Student: The target is a TIGR00725 family protein, with this sequence: MGLKNKRRIAIFGAGICDDEIYQLAYEVGRLLAPKAIVYTGGLGGVMEAASKGALEAGGLTVGILPGNRAQDANPYVLVPIITSMGEARNMILVKTAEVAIAISGSYGTLSEIALALKAWKPVIGLKTWPNIEGVTYVDTPEEAVAQAFEALKVTKEQI

The starting minibinder is: SIKELKKELKKYNKEADKLLKKISKAFKESGGKFTPELDELLDKAEELADKMEDVIEKLIEAKSQ

In silico complex, binder last:
């Protein structure tokens, strides 16, 4: 496994979502998997869908869990990280990510976006909170993945 | 002790939940713009995460016994 050559991309989104959003998140995960390690909060909804898409495409999936039990992870998380930090584990998710893709989401997704932008991490928005300064908005999973990798090129040049 | 460290971490978890909700509310109310209020809340979140990290490191060391 050439893990050192794979980029770290976080998916933000709610633990419960409808089928339309689930499918969008699944496609994002599937398209990311060849070139990226997919990180989530490890639970349901968007997190599950992105993990499923990535895993079924042969990718590595990491879940940064809020509790103390690996069994709380959705079935598509290969590597559960047990933090016991509750919702504060999202700070770990943000710090680890090189780029984040926010998909739809709830009130908790808004704080994840704020944390990521404060940490100077690029954020791609797909069907999420509109009109946030600093977020690059897209309309499709394909665009989300393309923009994520474009953001990685700019970040790499600044180092 | 491990019991005391777990109690401290649980306290910080409750503080973090409230802080993250305040961050979401402030960001929504500003229309997605960074404001001095939001920046202050985000700084507090970073400080709290550092404290939680310290407790977690101590728990790891204690559990190695």
């Amino acid at each position: 496994m050439g893990l050192k050559n794979k980029r770290r991309i976080a998916i933000f989104g709610a633990g419960i979502c409808d089928d339309e959003i689930y499918q969008l998140a699944y496609e994002v995960g599937r398209l990311l998997a060849p070139k990226a390690i997919v990180y989530t909060g490890g639970l349901g909804g968007v997190m599950e869908a992105a993990s499923k898409g990535a895993l079924e495409a042969g990718g590595l999936t990491v879940g940064i869990l809020p509790g103390n039990r690996a069994q709380d992870a959705n079935p598509y998380v290969l590597v559960p990280i047990i933090t016991s930090m509750g919702e504060a584990r999202n700070m770990i998710l943000v710090k680890t990510a090189e780029v984040a893709i926010a998909i739809s989401g709830s009130y908790g997704t808004l704080s994840e976006i704020a944390l990521a932008l404060k940490a100077w991490k690029p954020v791609i928005g797909l069907k999420t909170w509109p009109n946030i300064e600093g977020v690059t908005y897209v309309d499709t999973p394909e665009e989300a993945v393309a923009q994520a990798f474009e953001a990685l090129k700019v970040t790499k040049e600044q180092i | 002790s491990i019991k005391e460290l777990k109690k401290e971490l649980k306290k910080y978890n409750k503080e973090a939940d409230k802080l993250l909700k305040k961050i979401s509310k402030a960001f929504k109310e500003s229309g997605g713009k960074f404001t001095p209020e939001l920046d202050e809340l985000l700084d507090k979140a970073e400080e709290l995460a550092d404290k939680m990290e310290d407790v977690i490191e101590k728990l790891i060391e204690a559990k190695s016994q």

Tutor: All structures and effects here come from prediction, so real binding may differ.

Student: What does N13F/A16L/M52R do? Binder Asn13 hydrogen-bonds to the target's Ser84 backbone and touches its Met85, Ala16 meets target Ala88, and Met52 lies against target Met85 and Ala88.

Tutor: Computed binding goes down sharply, with no reliable placement of the binder. Bulk and charge may crowd this patch, but the three effects can't be separated.

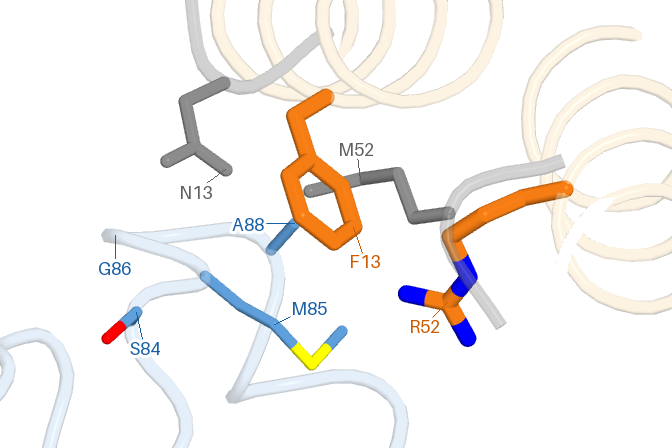
N13F and M52R near target Ser84, Met85 and Ala88, with old side chains gray, new ones orange and target residues blue. Only one of the repeated predictions is pictured each time, with dashes for its possible hydrogen bonds; a bond that most other predictions lack is treated as absent in the text.

Student: How about I56L? Binder Ile56 rests on target Met85.

Tutor: Computed binding goes up, making this the working design. Leu56 touches the same methionine, so the contacts don't explain the gain, though leucine generally suits helices better.

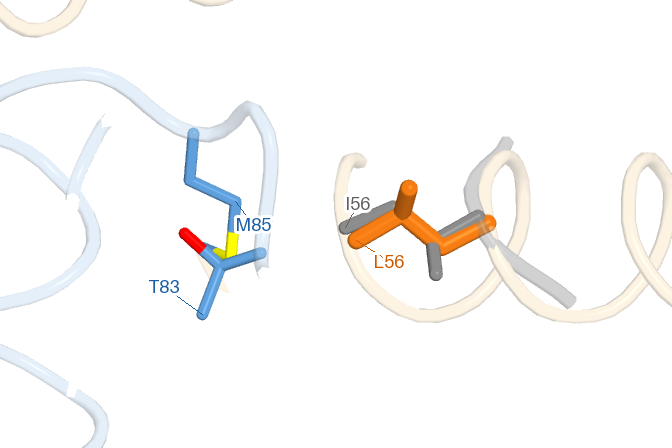
I56L beside target Thr83 and Met85.

Student: And N13S/A16G/S24A? Asn13 and Ala16 sit as before, while binder Ser24 touches target Tyr107 and hydrogen-bonds to its backbone and that of Ser111.

Tutor: Computed binding holds about level, so the working design stays. Ser13 bonds to the target's Met85 backbone, Gly16 only grazes Ala88, and Ala24 still meets Tyr107. A new bond from binder Asp17 to the target's Glu87 backbone may offset the losses.

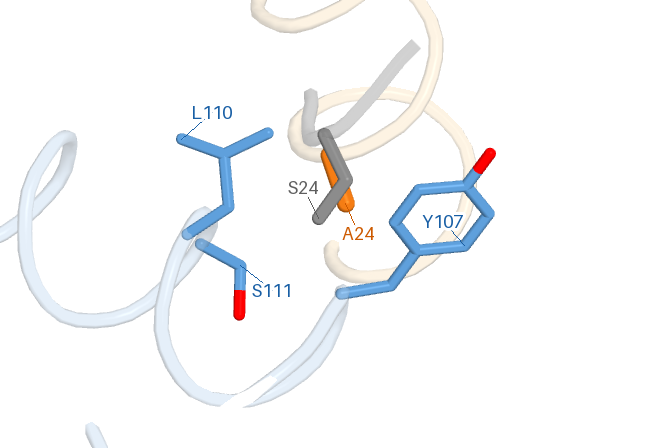
S24A with target Tyr107, Leu110 and Ser111.

Student: Binder Glu53 forms a salt bridge with target Lys95. What happens with E53F?

Tutor: There is little change in computed binding, and the mutation is left behind. Phe53 lies against target Met85 and Ile92, and binder Glu46 reaches target Met91. Nonpolar contact seems to replace the charge pair about evenly.

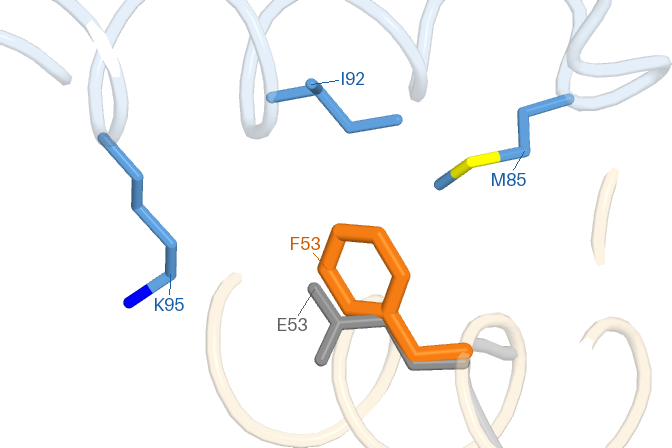
E53F among target Met85, Ile92 and Lys95.

Student: What about L9K/G31P/E53A? Binder Leu9 and Gly31 just brush target Ser84 and Asn131 respectively, and Glu53 pairs with target Lys95.

Tutor: Computed binding goes far down, leaving no trustworthy arrangement. Proline could distort the loop between the binder's helices, and Ala53 would give up the salt bridge without phenylalanine's bulk, but no mutation is isolated.

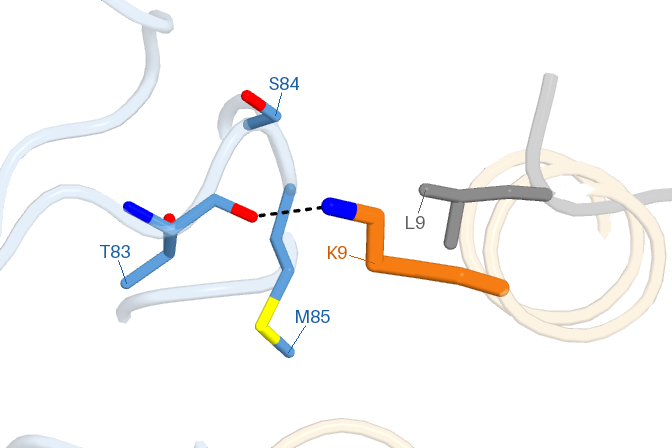
L9K near target Thr83, Ser84 and Met85.

Student: Take F27Y/A49L/M52L. Binder Phe27 nestles among target Leu110, Ile113, Ala114 and Ile132. Ala49 touches target Met91, and Met52 covers target Met85 and Ala88.

Tutor: Down goes computed binding, by a lot, and the binder's position becomes uncertain. Tyrosine's hydroxyl may suit that greasy pocket poorly, or Leu49 may lack room.

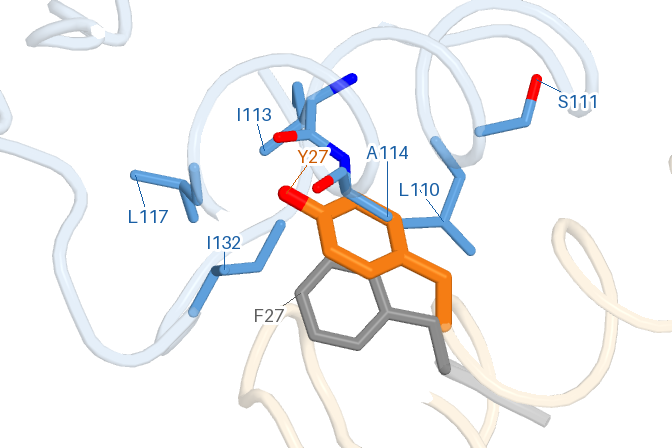
F27Y, laid onto the earlier design's pose, among target Leu110, Ile113, Ala114 and Ile132.

Student: And S24A/L42I? Ser24 has its two bonds to the target backbone, and binder Leu42 contacts target Ala114, Leu115 and Lys118.

Tutor: With this pair computed binding goes up, and both join the working design. Ala24 fits against target Tyr107, Leu110 and Ser111, while Ile42 keeps Leu115 and Lys118. Binder Gly32 loses its backbone bond to target Glu133. A better nonpolar fit may outweigh the lost hydrogen bonds.

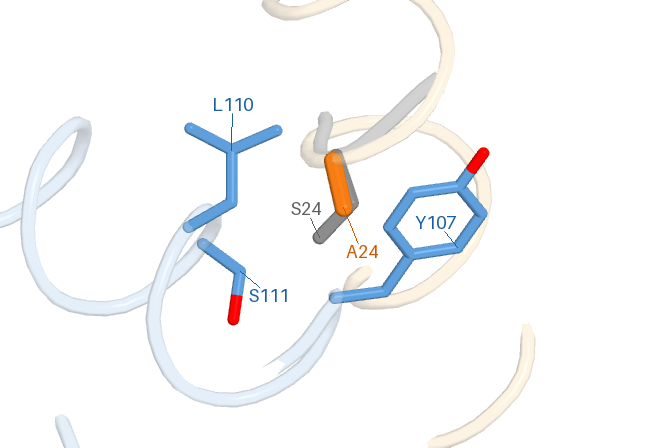
S24A against target Tyr107, Leu110 and Ser111.

Student: What does I42L do alone? Binder Ile42 now sits on target Leu115 and Lys118.

Tutor: Computed binding goes down, so isoleucine stays. Leu42 regains target Ala114, the Gly32 bond returns, and binder Asp50 pairs with target Lys95. Binder Leu20 gains target Ser111 as Ala24 loses it. Those extra contacts don't explain the decline, but the reversal suggests Ile42 contributed to the previous gain.

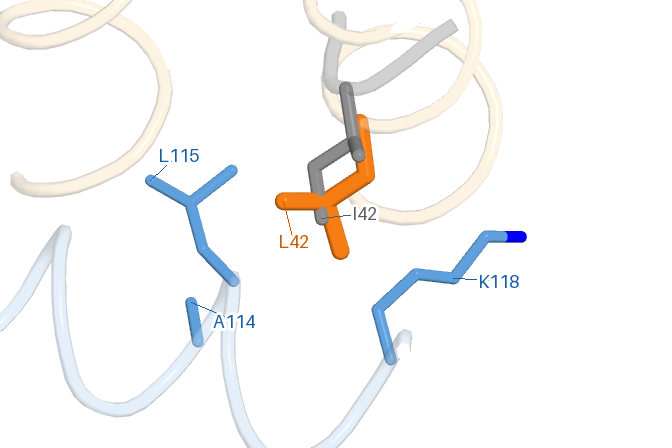
I42L beside target Ala114, Leu115 and Lys118.

Student: How does L9N/A16G/M52L fare? Leu9 and Ala16 only skim target Ser84 and Ala88 respectively, while Met52 meets target Met85 and Ala88.

Tutor: This candidate sends computed binding up and becomes the working design. Asn9 hydrogen-bonds to the target's Ser84 backbone, Gly16 has no lasting contact, and Leu52 keeps target Met85 while binder Leu56 leaves it. Binder Asn13 and Asp17 gain bonds to the backbone of target Gly86 and Glu87, although Asp17 nears Glu87's like charge. Glycine may let the helix approach more closely, but the mutations share the credit.

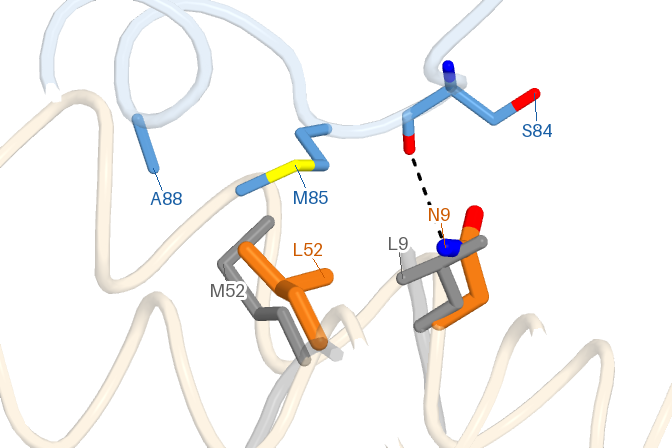
M52L and L9N near target Ser84, Met85 and Ala88.

Student: Binder Glu46 lies against target Met91, and Leu56 against target Thr83. What comes of E46R/L56Q?

Tutor: Computed binding goes down steeply, and no dependable complex emerges. Arginine might be repelled by the target's nearby Lys95, and glutamine makes position 56 more polar. Either could matter.

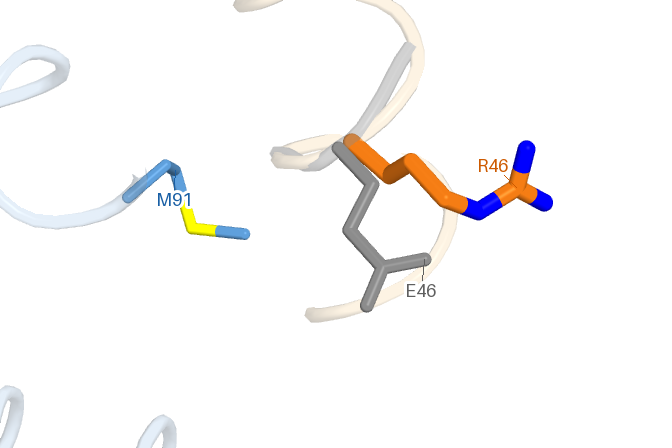
E46R, laid onto the earlier design's pose, beside target Met91.

Student: What about I42E, where the isoleucine contacts target Leu115 and Lys118?

Tutor: That one mutation takes computed binding a long way down. Glu42 touches target Ala114, Leu115 and Lys118, yet forms no salt bridge, though binder Asp43 gains one with Lys118. Placing a charge against nonpolar surface probably costs too much.

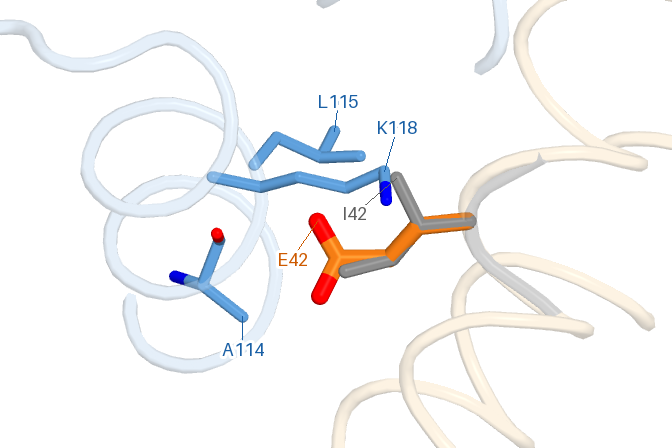
I42E with target Ala114, Leu115 and Lys118.

Student: And D17E/L20N/A45L? Binder Asp17 bonds to the target's Glu87 backbone, close to that residue's negative charge. Leu20 also touches Glu87, and Ala45 hardly reaches target Met91.

Tutor: Computed binding goes up, and the working design takes all three. Glu17 largely withdraws from Glu87, while Asn20 keeps that contact and hydrogen-bonds to target Ser111, which binder Ala24 leaves. Leu45 spans target Ala88, Met91 and Leu115, and binder Asp43 pairs with target Lys118. Less repulsion, a new bond and a filled gap could each help.

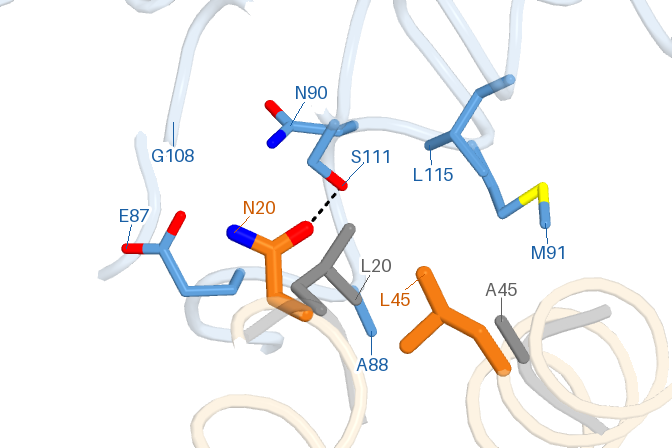
L20N and A45L among target Glu87, Ala88, Met91, Ser111 and Leu115.

Student: Consider N13S/I42L. Binder Asn13 bonds to the backbone of target Ser84 and Gly86, and Ile42 now touches target Ala114, Leu115 and Lys118.

Tutor: By a wide margin, computed binding goes down, and the binder finds no convincing position. Serine was tolerated in an earlier combination, but may be too short to replace both bonds asparagine now makes.

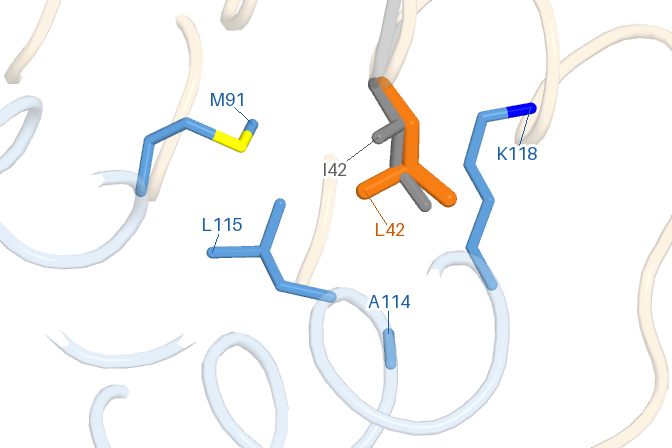
I42L near target Met91, Ala114, Leu115 and Lys118.

Student: What about N13S/I42L/A49G, which also changes the binder alanine resting on target Met91?

Tutor: Again computed binding goes far down against the working design, with the placement unresolved. The other two mutations already did that, so glycine's own effect is unclear.

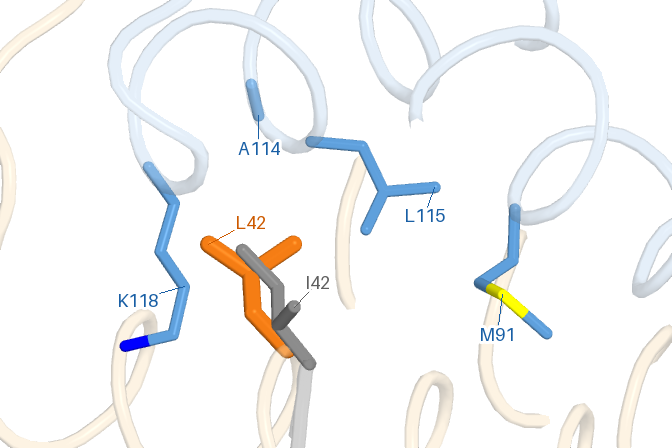
I42L with target Met91, Ala114, Leu115 and Lys118.

Student: And N13S/N20L/D39N? Asn13 has its two backbone bonds, Asn20 bonds to target Ser111, and binder Asp39 forms a salt bridge with target Lys118.

Tutor: Computed binding goes down heavily. Ser13 merely brushes target Ser84 through Gly86, and Leu20 touches target Glu87 without the Ser111 bond. Asn39 offers Lys118 only a hydrogen bond, binder Asp43 loses its salt bridge too, and Ile42 leaves target Ala114. Weakening several polar anchors together probably explains it.

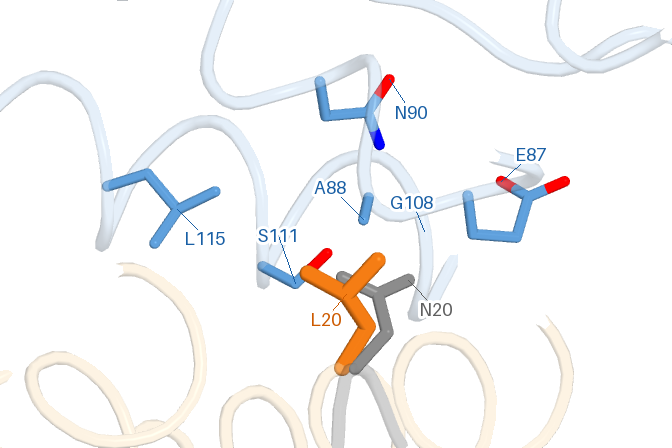
N20L near target Glu87, Ala88 and Ser111.

Student: What does I42L alone do in this working design, with Ile42 on target Ala114, Leu115 and Lys118?

Tutor: Computed binding goes down, so Ile42 remains. Leucine touches the same residues, hinting that shape matters. The fall is smaller than with N13S/I42L, which suggests that losing Asn13 added to that drop.

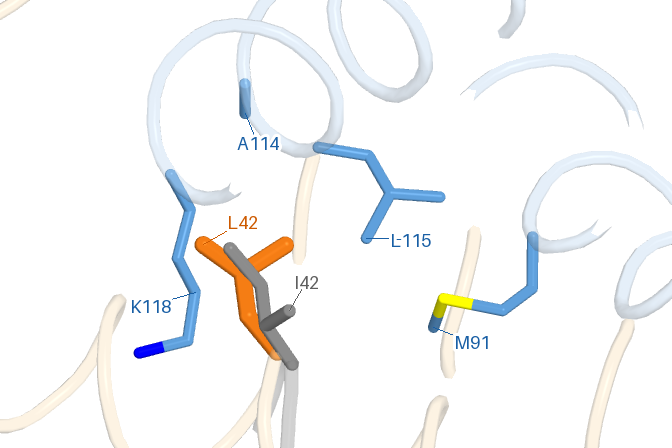
I42L against target Ala114, Leu115 and Lys118.

Student: Which design comes out best?

Tutor: The one carrying L9N/A16G/D17E/L20N/S24A/L42I/A45L/M52L/I56L. Its computed binding is far above the starting design's, and its interface is confidently predicted.

Its sequence is: SIKELKKENKKYNKEGEKLNKKIAKAFKESGGKFTPELDELIDKLEELADKLEDVLEKLIEAKSQ

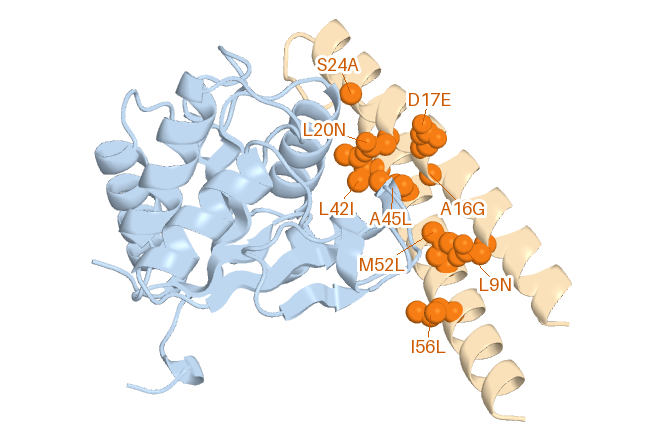
The final complex, with the target pale blue, the binder pale orange and side chains that differ from the start as orange spheres.

Student: What does this target want from a binder?

Tutor: The predictions favor a nonpolar core with polar anchors around it. Binder Phe27 fills the pocket of target Leu110, Ile113, Ala114 and Ile132, and Phe34 covers target Leu117 and Lys118. Binder Leu45 spans target Ala88, Met91 and Leu115, and Leu52 meets target Met85. The clearest single preferences are isoleucine at binder position 42 and leucine at 56.

For polar contacts, they favor asparagines at binder positions 9 and 13 to bond with the target's backbone at Ser84 and Gly86, and at 20 for target Ser111. Acidic binder residues face the target's lysines: Asp39 and Asp43 at Lys118, and Glu46 at Lys95. Small side chains appear to suit binder positions 16, 24 and 49. Most of this evidence comes from combined mutations or unchanged contacts.

The predictions argue against glutamate at binder position 42, less strongly against leucine there, and against shortening Asn13 once it makes both bonds. More tentatively, they disfavor a hydroxyl in the Phe27 pocket, proline in the binder's loop, and arginine facing the target's Met85 or Met91.